Q: What surface of the target does the binder cover?

A: A mostly helical face of RNA polymerase subunit sigma-70 from Propionibacteriaceae, where arginines border a hydrophobic patch. The complexes are modelled, so both structures and outcomes are predictions, not measurements.

Q: The target sequence is: MTQTPSREETPVDRRDFDRFVTSRAGRLWRAAWFLTGDAHKSEDLVQTALTNAYPHYERLGDDESFEAYVRTAMYRSYVKWWRRRWNGEIPTQQLPDVAADRGITPARVDLARALADLPKMQRAVLVLRFYEDRSVAETAELLGISEGAVKTHSSRGCASLRRSTHLTEEVAP

The starting design, a 72-residue minibinder, is: MSEFEKFIKEINKAYKEVKKSIKEISFEEISEIFFSFIFRVVGNDDLTEEEIKKLVKIVLKYLEELKELKEE

In silico complex, binder last:
């Protein structure tokens, strides 16, 4: 009787990774979408992050740790994209079937539209600080700016969101 | 307790606490507290669309009220 651990052949069962993607990729895509305002760029960011992270799935041990790794990789890819002067396509057409799979709802569209009206740095700061719950220091490190700049972008971004017609014109409760 | 009820309690508590400290807290800090609620609510997977819209409106209403109090 030979001891052949199944983990040597496939350290990570493909079905485990597929379940992660099925259960978590919509939330990942949504974060990317708040950053980019663009369905194609969001798909590219998520796919790039998942591809880069896949070899690490076994090592990280659980879905929460792996998702955190993928999110960090996604933001670093976003920053690289920025530095290459990605002028990006104007936000593409509505993606109803993709949007349904990614949890895109009218309220999330309203927030994404309000964020899309912000300068890219303000948008990135708000998403990292408040959607991803990153500290000022973590946000500064990820974006390659000072903590003072993070605070300034946050303040200006919040002021603009407060005045956004996308958020304030919804029917009152 | 439902997610909606949890958010209502948190938002109301934050409103009352900020109102008590209105002279010591900057409007920048107030804005960050209440926009943090917006992002948390919109990002929550257990709230209905109707619940999200209601919570967002409550947060924005409180933020405007606190802005007016700061300006007194």
């Amino acid at each position: 009787m030979t001891q052949t651990p199944s983990r040597e052949e496939t350290p990570v069962d493909r079905r485990d990774f597929d379940r992660f993607v099925t259960s978590r990729a919509g939330r990942l895509w949504r974060a990317a979408w708040f950053l980019t305002g663009d369905a194609h760029k969001s798909e590219d960011l998520v796919q790039t992050a998942l591809t880069n992270a896949y070899p690490h799935y076994e090592r990280l041990g659980d879905d929460e740790s792996f998702e955190a790794y993928v999110r960090t990789a996604m933001y670093r890819s976003y920053v690289k994209w920025w530095r290459r002067r990605w002028n990006g396509e104007i936000p593409t057409q509505q993606l109803p079937d993709v949007a349904a799979d990614r949890g895109i709802t009218p309220a999330r569209v309203d927030l994404a539209r309000a964020l899309a009206d912000l300068p890219k740095m303000q948008r990135a700061v708000l998403v990292l600080r408040f959607y991803e719950d990153r500290s000022v220091a973590e946000t500064a490190e990820l974006l390659g700016i000072s903590e003072g700049a993070v605070k300034t972008h946050s303040s200006r971004g919040c002021a603009s969101l407060r005045r956004s017609t996308h958020l304030t014109e919804e029917v009152a409760p | 307790m439902s997610e909606f009820e949890k958010f209502i309690k948190e938002i109301n508590k934050a409103y009352k606490e900020v109102k008590k400290s209105i002279k010591e807290i900057s409007f920048e800090e107030i804005s960050e507290i209440f926009f943090s609620f917006i992002f948390r609510v919109v990002g929550n997977d257990d709230l209905t669309e109707e619940e999200i819209k209601k919570l967002v409106k409550i947060v924005l209403k409180y933020l405007e009220e606190l802005k007016e109090l700061k300006e007194e």

Take F27Y+D45E+I52L. Binder Phe27 rests on target Arg162, loop residue Asp45 forms salt bridges with target Arg27, Arg30 and Arg108, and Ile52 touches target Ala107. Which binds more tightly, mutant or starting design?

A: The starting design, by a wide predicted margin. Tyr27 and Leu52 make little contact, and Glu45 keeps a salt bridge only to Arg30. The longer acid may fit the arginine cluster poorly, though any of these replacements could contribute.

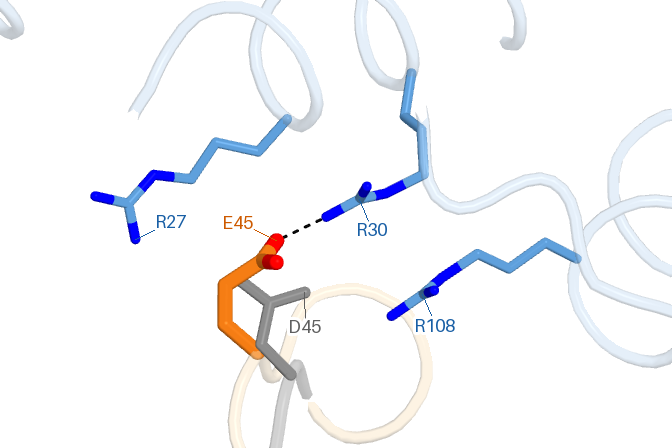
D45E beside Arg27, Arg30 and Arg108, with the old side chain gray, the new one orange and target residues blue. These views use one predicted model apiece and draw its polar contacts as dashes; only those that persist from model to model count as bonds in the text.

Q: In the binder's second helix, Ser31 grazes target Cys158, and Phe35 lies against Cys158, Leu161 and Arg162. In its third, Lys57 touches target Glu170. Does S31D+F35I+K57R reduce affinity?

A: No, predicted affinity rises, and this becomes the working design. Asp31 forms a salt bridge with Arg162, Ile35 retains Cys158 and Leu161, and Arg57 has no stable partner. The new charge pair plausibly helps, though it isn't tested alone.

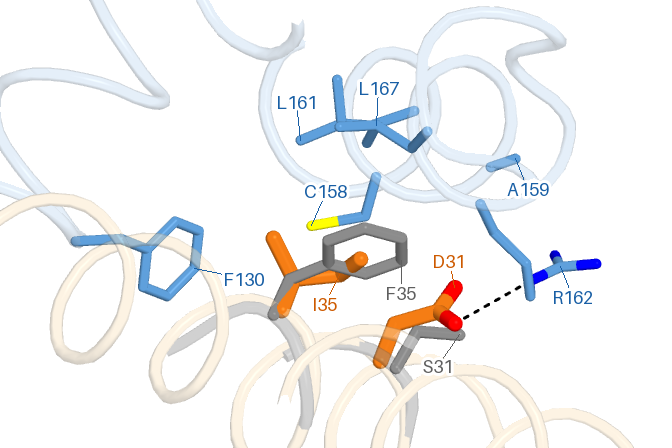
F35I and S31D near target Cys158, Leu161 and Arg162.

Q: Binder Asp45 pairs with target Arg30 and Arg108, and Leu60 touches target Leu167. Is D45K+L60F predicted to strengthen or weaken binding?

A: To weaken it greatly. Phe60 reaches more of the target, but Lys45 loses the salt bridges. Putting a positive charge among arginines is the likely cost.

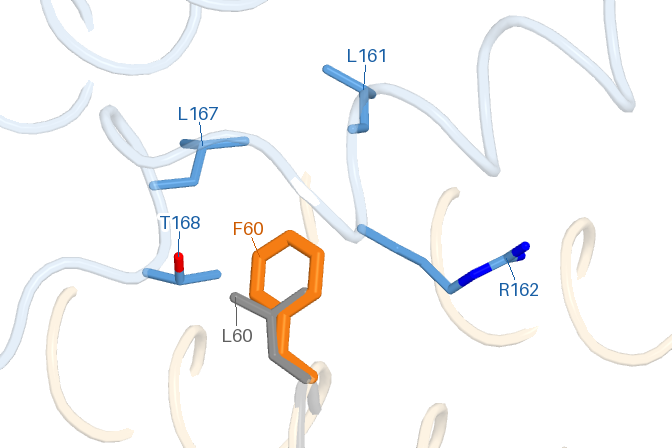
L60F among target Leu161, Arg162, Leu167 and Thr168.

Q: Binder Phe39 sits in the target's hydrophobic patch, Ile52 touches target Ala107, and Arg57 is unpartnered. What is the impact of F39W+I52Y+R57W?

A: Strongly negative, most likely. Trp39 gains target Phe34 but loses Leu161, as does binder Ile35. Tyr52 adds target Arg108, and Trp57 reaches Val171 and Pro173. The larger rings may disturb how the binder seats.

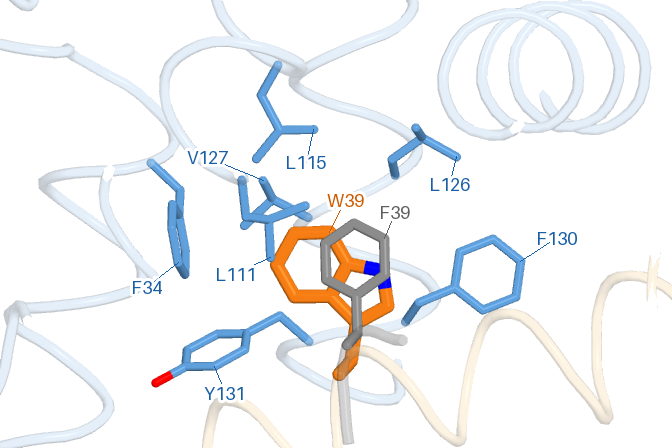
F39W amid target Phe34, Leu111, Leu126, Phe130 and Tyr131.

Q: Binder Glu28 brushes target Ser155, Glu32 pairs with Arg129 and rests on Phe130, and Glu49 hydrogen-bonds to Thr105 and the Ala107 backbone. Which way does E28H+E32D+E49M move binding?

A: Sharply downward, in the prediction. His28 has no lasting contact, Asp32 keeps both partners, and Met49 touches only target Pro106. Losing the hydrogen bonds may matter, as may shedding negative charge near a basic surface.

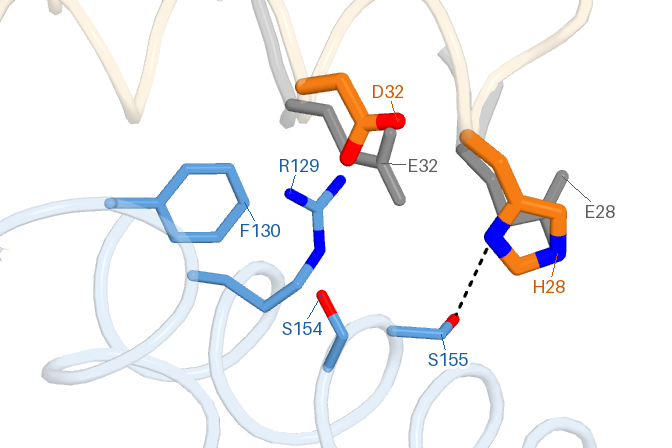
E32D and E28H near target Arg129, Phe130 and Ser155.

Q: E28R+R57I+L60V changes the binder's lightly engaged Glu28, its free Arg57, and Leu60, which touches target Leu167. Which binds more tightly, mutant or working design?

A: The working design is predicted to. Arg28 meets target Ser155 and Ile57 meets Val171, while Val60 trades Leu167 for Thr168. Binder Gly43 also loses a backbone hydrogen bond to target Arg108. No single cause stands out.

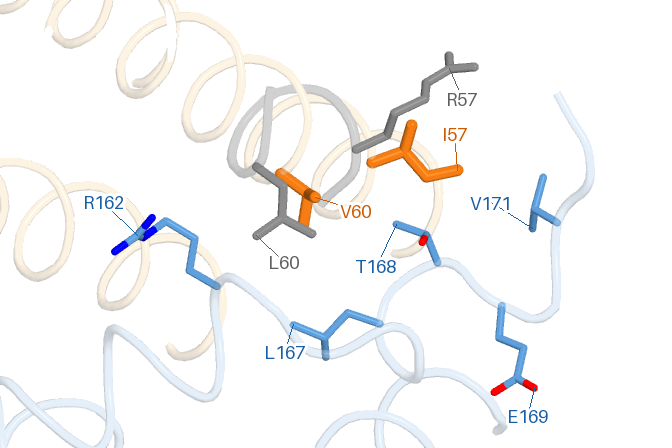
L60V and R57I near target Leu167, Thr168 and Val171.

Q: Binder Phe39 fills the hydrophobic patch, while Ile52 and Leu60 touch target Ala107 and Leu167. Does F39I+I52V+L60M reduce affinity?

A: No, predicted affinity is about level, and the working design stays. Ile39 gives up target Leu115 and Val127 but holds Leu111, Leu126, Phe130, Tyr131 and Leu161. Val52 and Met60 scarcely reach the target. An aromatic ring at binder position 39 seems dispensable in this combination.

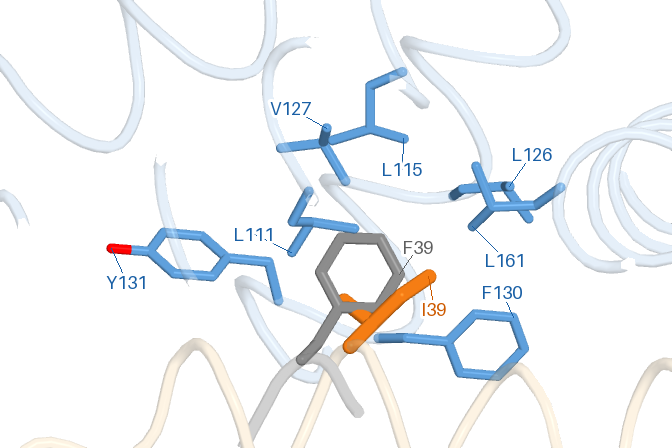
F39I amid target Leu111, Leu126, Phe130, Tyr131 and Leu161.

Q: Binder Glu32 engages target Arg129 and Phe130, Val42 lies against Arg108 and Leu111, and Arg57 is free. Should E32K+V42L+R57I strengthen or weaken binding?

A: It is predicted to weaken it greatly. Lys32 loses the salt bridge, Leu42 adds target Ala107, and Ile57 touches Glu170. Binder Gly43 again loses its hydrogen bond. Charge reversal beside Arg129 and crowding around Leu42 are both plausible causes.

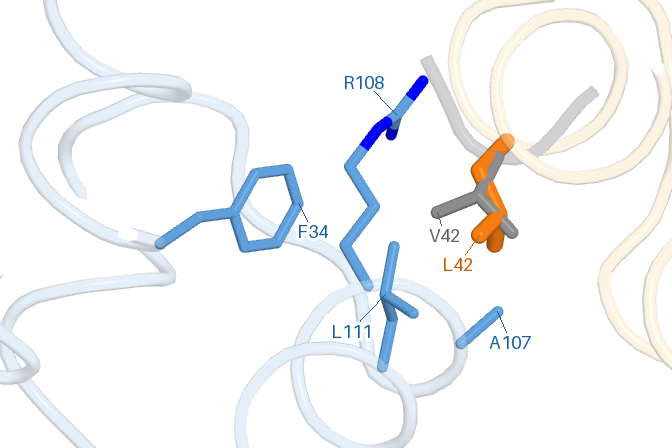
V42L beside target Ala107, Arg108 and Leu111.

Q: Binder Ile52 touches target Ala107, and Arg57 still lacks a partner. What is the impact of I52Q+R57Q?

A: Positive, most likely, and this becomes the working design. Gln52 hydrogen-bonds to target Thr105, and Gln57 to the backbone of Leu167, although binder Gly43 and Glu49 lose hydrogen bonds. Neutral amides appear to suit the polar groups on these target loops.

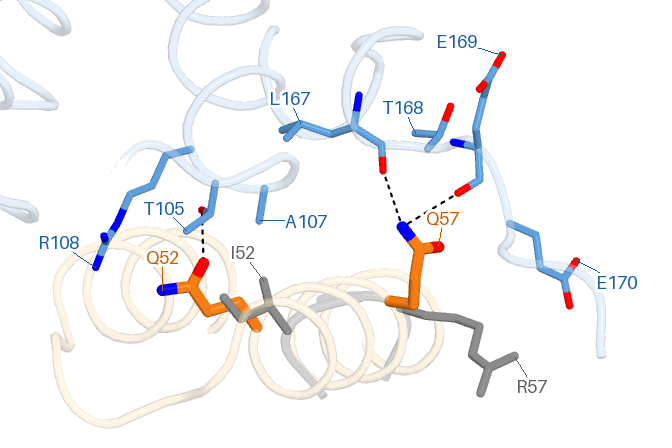
I52Q and R57Q near target Thr105, Ala107 and Leu167.

Q: Binder Glu32 and Ser36 rest on target Phe130, and Asp45 bridges the arginine cluster. Which way does E32Y+S36T+D45I move binding?

A: Steeply downward, as modelled. Tyr32 gains a hydrogen bond to target Asp133, but Thr36 only skims Phe130, and Ile45 cannot form salt bridges. Binder Ile35 and Phe39 also leave target Leu161. Removing the acids probably outweighs the new bond.

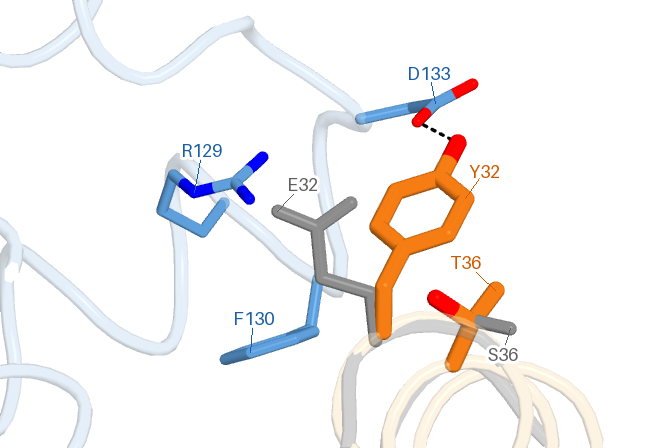
E32Y and S36T near target Arg129, Phe130 and Asp133, with the old binder laid onto the new pose.

Q: Binder Glu28 barely reaches target Ser155, while Phe39 spans the hydrophobic patch. Which binds more tightly, E28N+F39L or the working design?

A: Predictions favor the working design. Asn28 hydrogen-bonds to Ser155, but Leu39 loses target Leu115 and Leu161. Since the tolerated Ile39 kept Leu161, side-chain shape may matter, though the accompanying replacements differ.

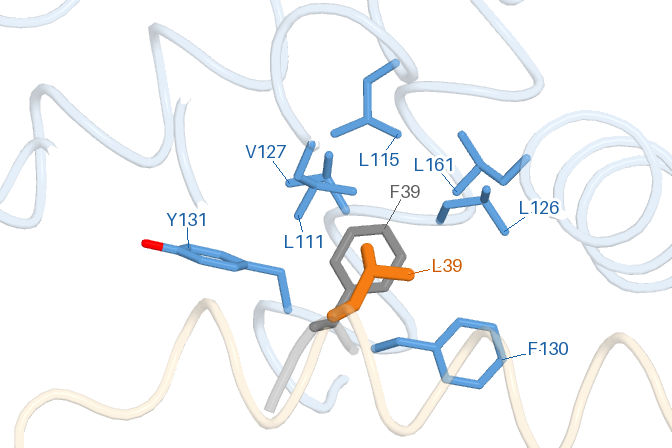
F39L amid target Leu111, Leu115, Phe130 and Leu161.

Q: Binder Val42 touches target Ala107 and Leu111. It and Asn44 make backbone hydrogen bonds to target Arg108, and Gln57 bonds to Leu167. Does V42Y+N44V+Q57Y reduce affinity?

A: Yes, the predicted loss is large. The Arg108 bonds survive, but Tyr57 abandons Leu167 for Val171 and Pro173, and binder Gln52 leaves target Thr105. Bulky Tyr42 may shift the binder.

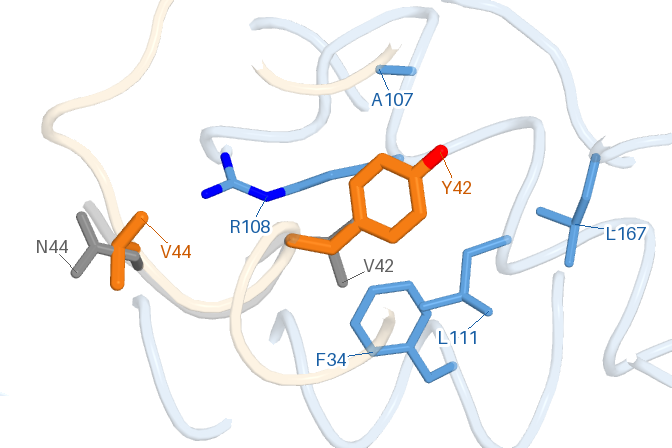
V42Y and N44V near target Ala107, Arg108 and Leu111.

Q: Binder Asp31 pairs with target Arg162, and Gln57 bonds to the Leu167 backbone. Is D31Q+Q57L predicted to strengthen or weaken binding?

A: Neither, so it isn't carried forward. Gln31 hydrogen-bonds to Arg162 and the target's Ser155 backbone, Leu57 rests on Thr168, and binder Lys53 picks up the Leu167 backbone. These bonds may compensate for those lost.

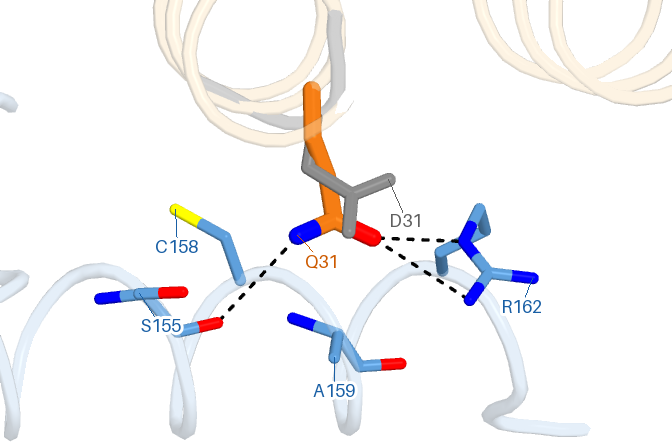
D31Q among target Ser155, Cys158, Ala159 and Arg162.

Q: Binder Val42 sits against target Ala107 and Leu111, Gly43 grazes Arg30, Arg108 and Tyr131, and Asn44 bonds to Arg108. What is the impact of V42F+G43F+N44D?

A: Very negative, most likely. Both phenylalanines add contacts, but Asp44 loses the Arg108 bond. Binder Asp45 also loses its salt bridge to target Arg30, and Phe39 leaves Leu126. The rings probably displace their neighbors.

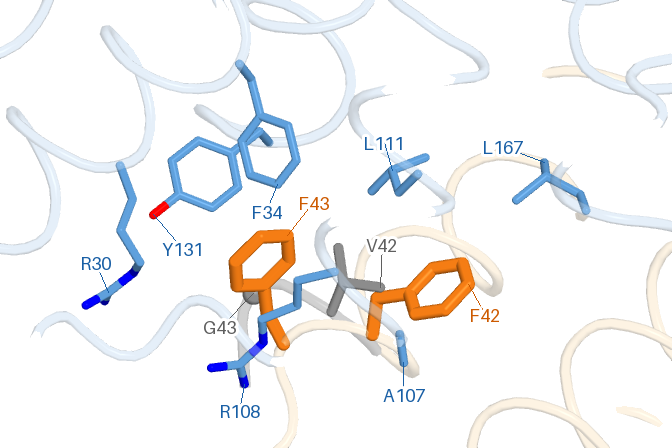
V42F and G43F among target Arg30, Phe34, Arg108, Leu111 and Tyr131.

Q: Binder Asp31 pairs with target Arg162, Leu60 touches Leu167 and Thr168, and terminal Glu72 has no partner. Which way does D31E+L60M+E72Q move binding?

A: Neither way appreciably, by prediction, so the working design stands. Glu31 keeps the salt bridge, Met60 touches Arg162 and Leu167, and Gln72 stays free. Similar chemistry seems to preserve what matters.

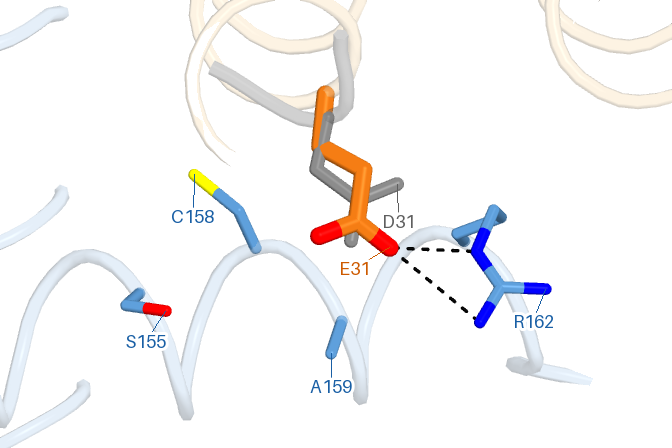
D31E beside target Ala159 and Arg162.

Q: Binder Lys53 touches target Pro106, and Lys67 lies against the like-charged target Arg162. Which binds more tightly, K53E+K67A or the working design?

A: They look equivalent in the prediction, and the working design remains. Glu53 still touches Pro106, while Ala67 makes no steady contact. Removing the like-charge pairing brings no evident gain, perhaps because it sits at the interface's edge.

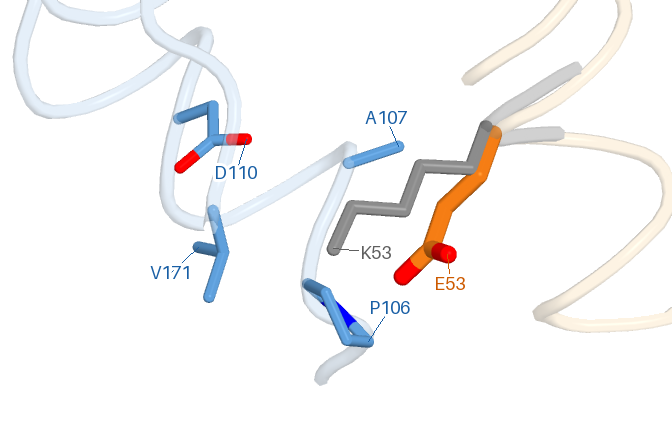
K53E near target Pro106 and Asp110.

Q: Binder Glu32 rests on target Phe130, Asp45 bridges the arginines, and Gln57 bonds to Leu167. Does E32D+D45Q+Q57M reduce affinity?

A: Yes, predicted affinity falls heavily. Asp32 keeps Phe130 and Met57 moves to target Thr168, but Gln45 merely brushes Arg30 and Arg108. The lost salt bridges are the likeliest cause, although the earlier Asp32 mutant also fared badly.

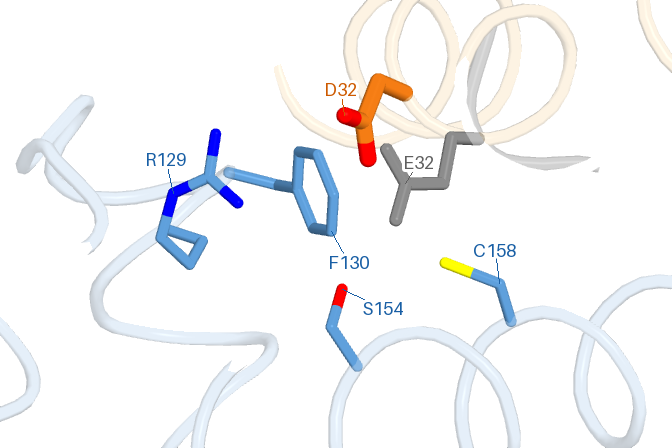
E32D near target Arg129 and Phe130.

Q: Which design comes out best overall?

A: The one carrying S31D+F35I+I52Q+K57Q relative to the start. It is predicted to bind far better, with a confidently modelled interface.

Its sequence is: MSEFEKFIKEINKAYKEVKKSIKEISFEEIDEIFISFIFRVVGNDDLTEEEQKKLVQIVLKYLEELKELKEE

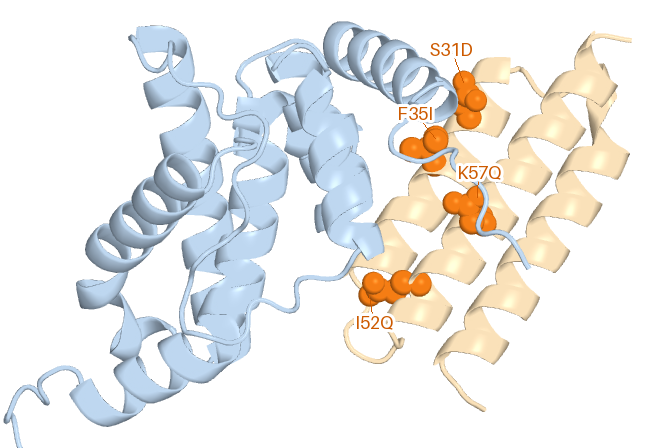
The final complex, with the target pale blue, the binder pale orange and side chains differing from the start as orange spheres.

Q: What does this target want from a binder?

A: The predictions favor a hydrophobic center with polar edges. Binder Phe39, or possibly isoleucine, covers the target patch around Leu111, Phe130 and Leu161, with Ile35 alongside. Binder Asp45 faces target Arg27, Arg30 and Arg108, and Glu32 lies on Phe130. Every mutant altering either acid fares much worse, though always alongside other replacements.

Binder position 31 suits an acid or amide that can reach target Arg162. The glutamines at 52 and 57 are favored as a pair, with 57 the more clearly replaceable, and 60 accepts leucine or methionine.

The predictions argue against positive charge at binder positions 32 and 45, extra bulk at 39, 42 and 43, and adding contacts at the expense of existing salt bridges.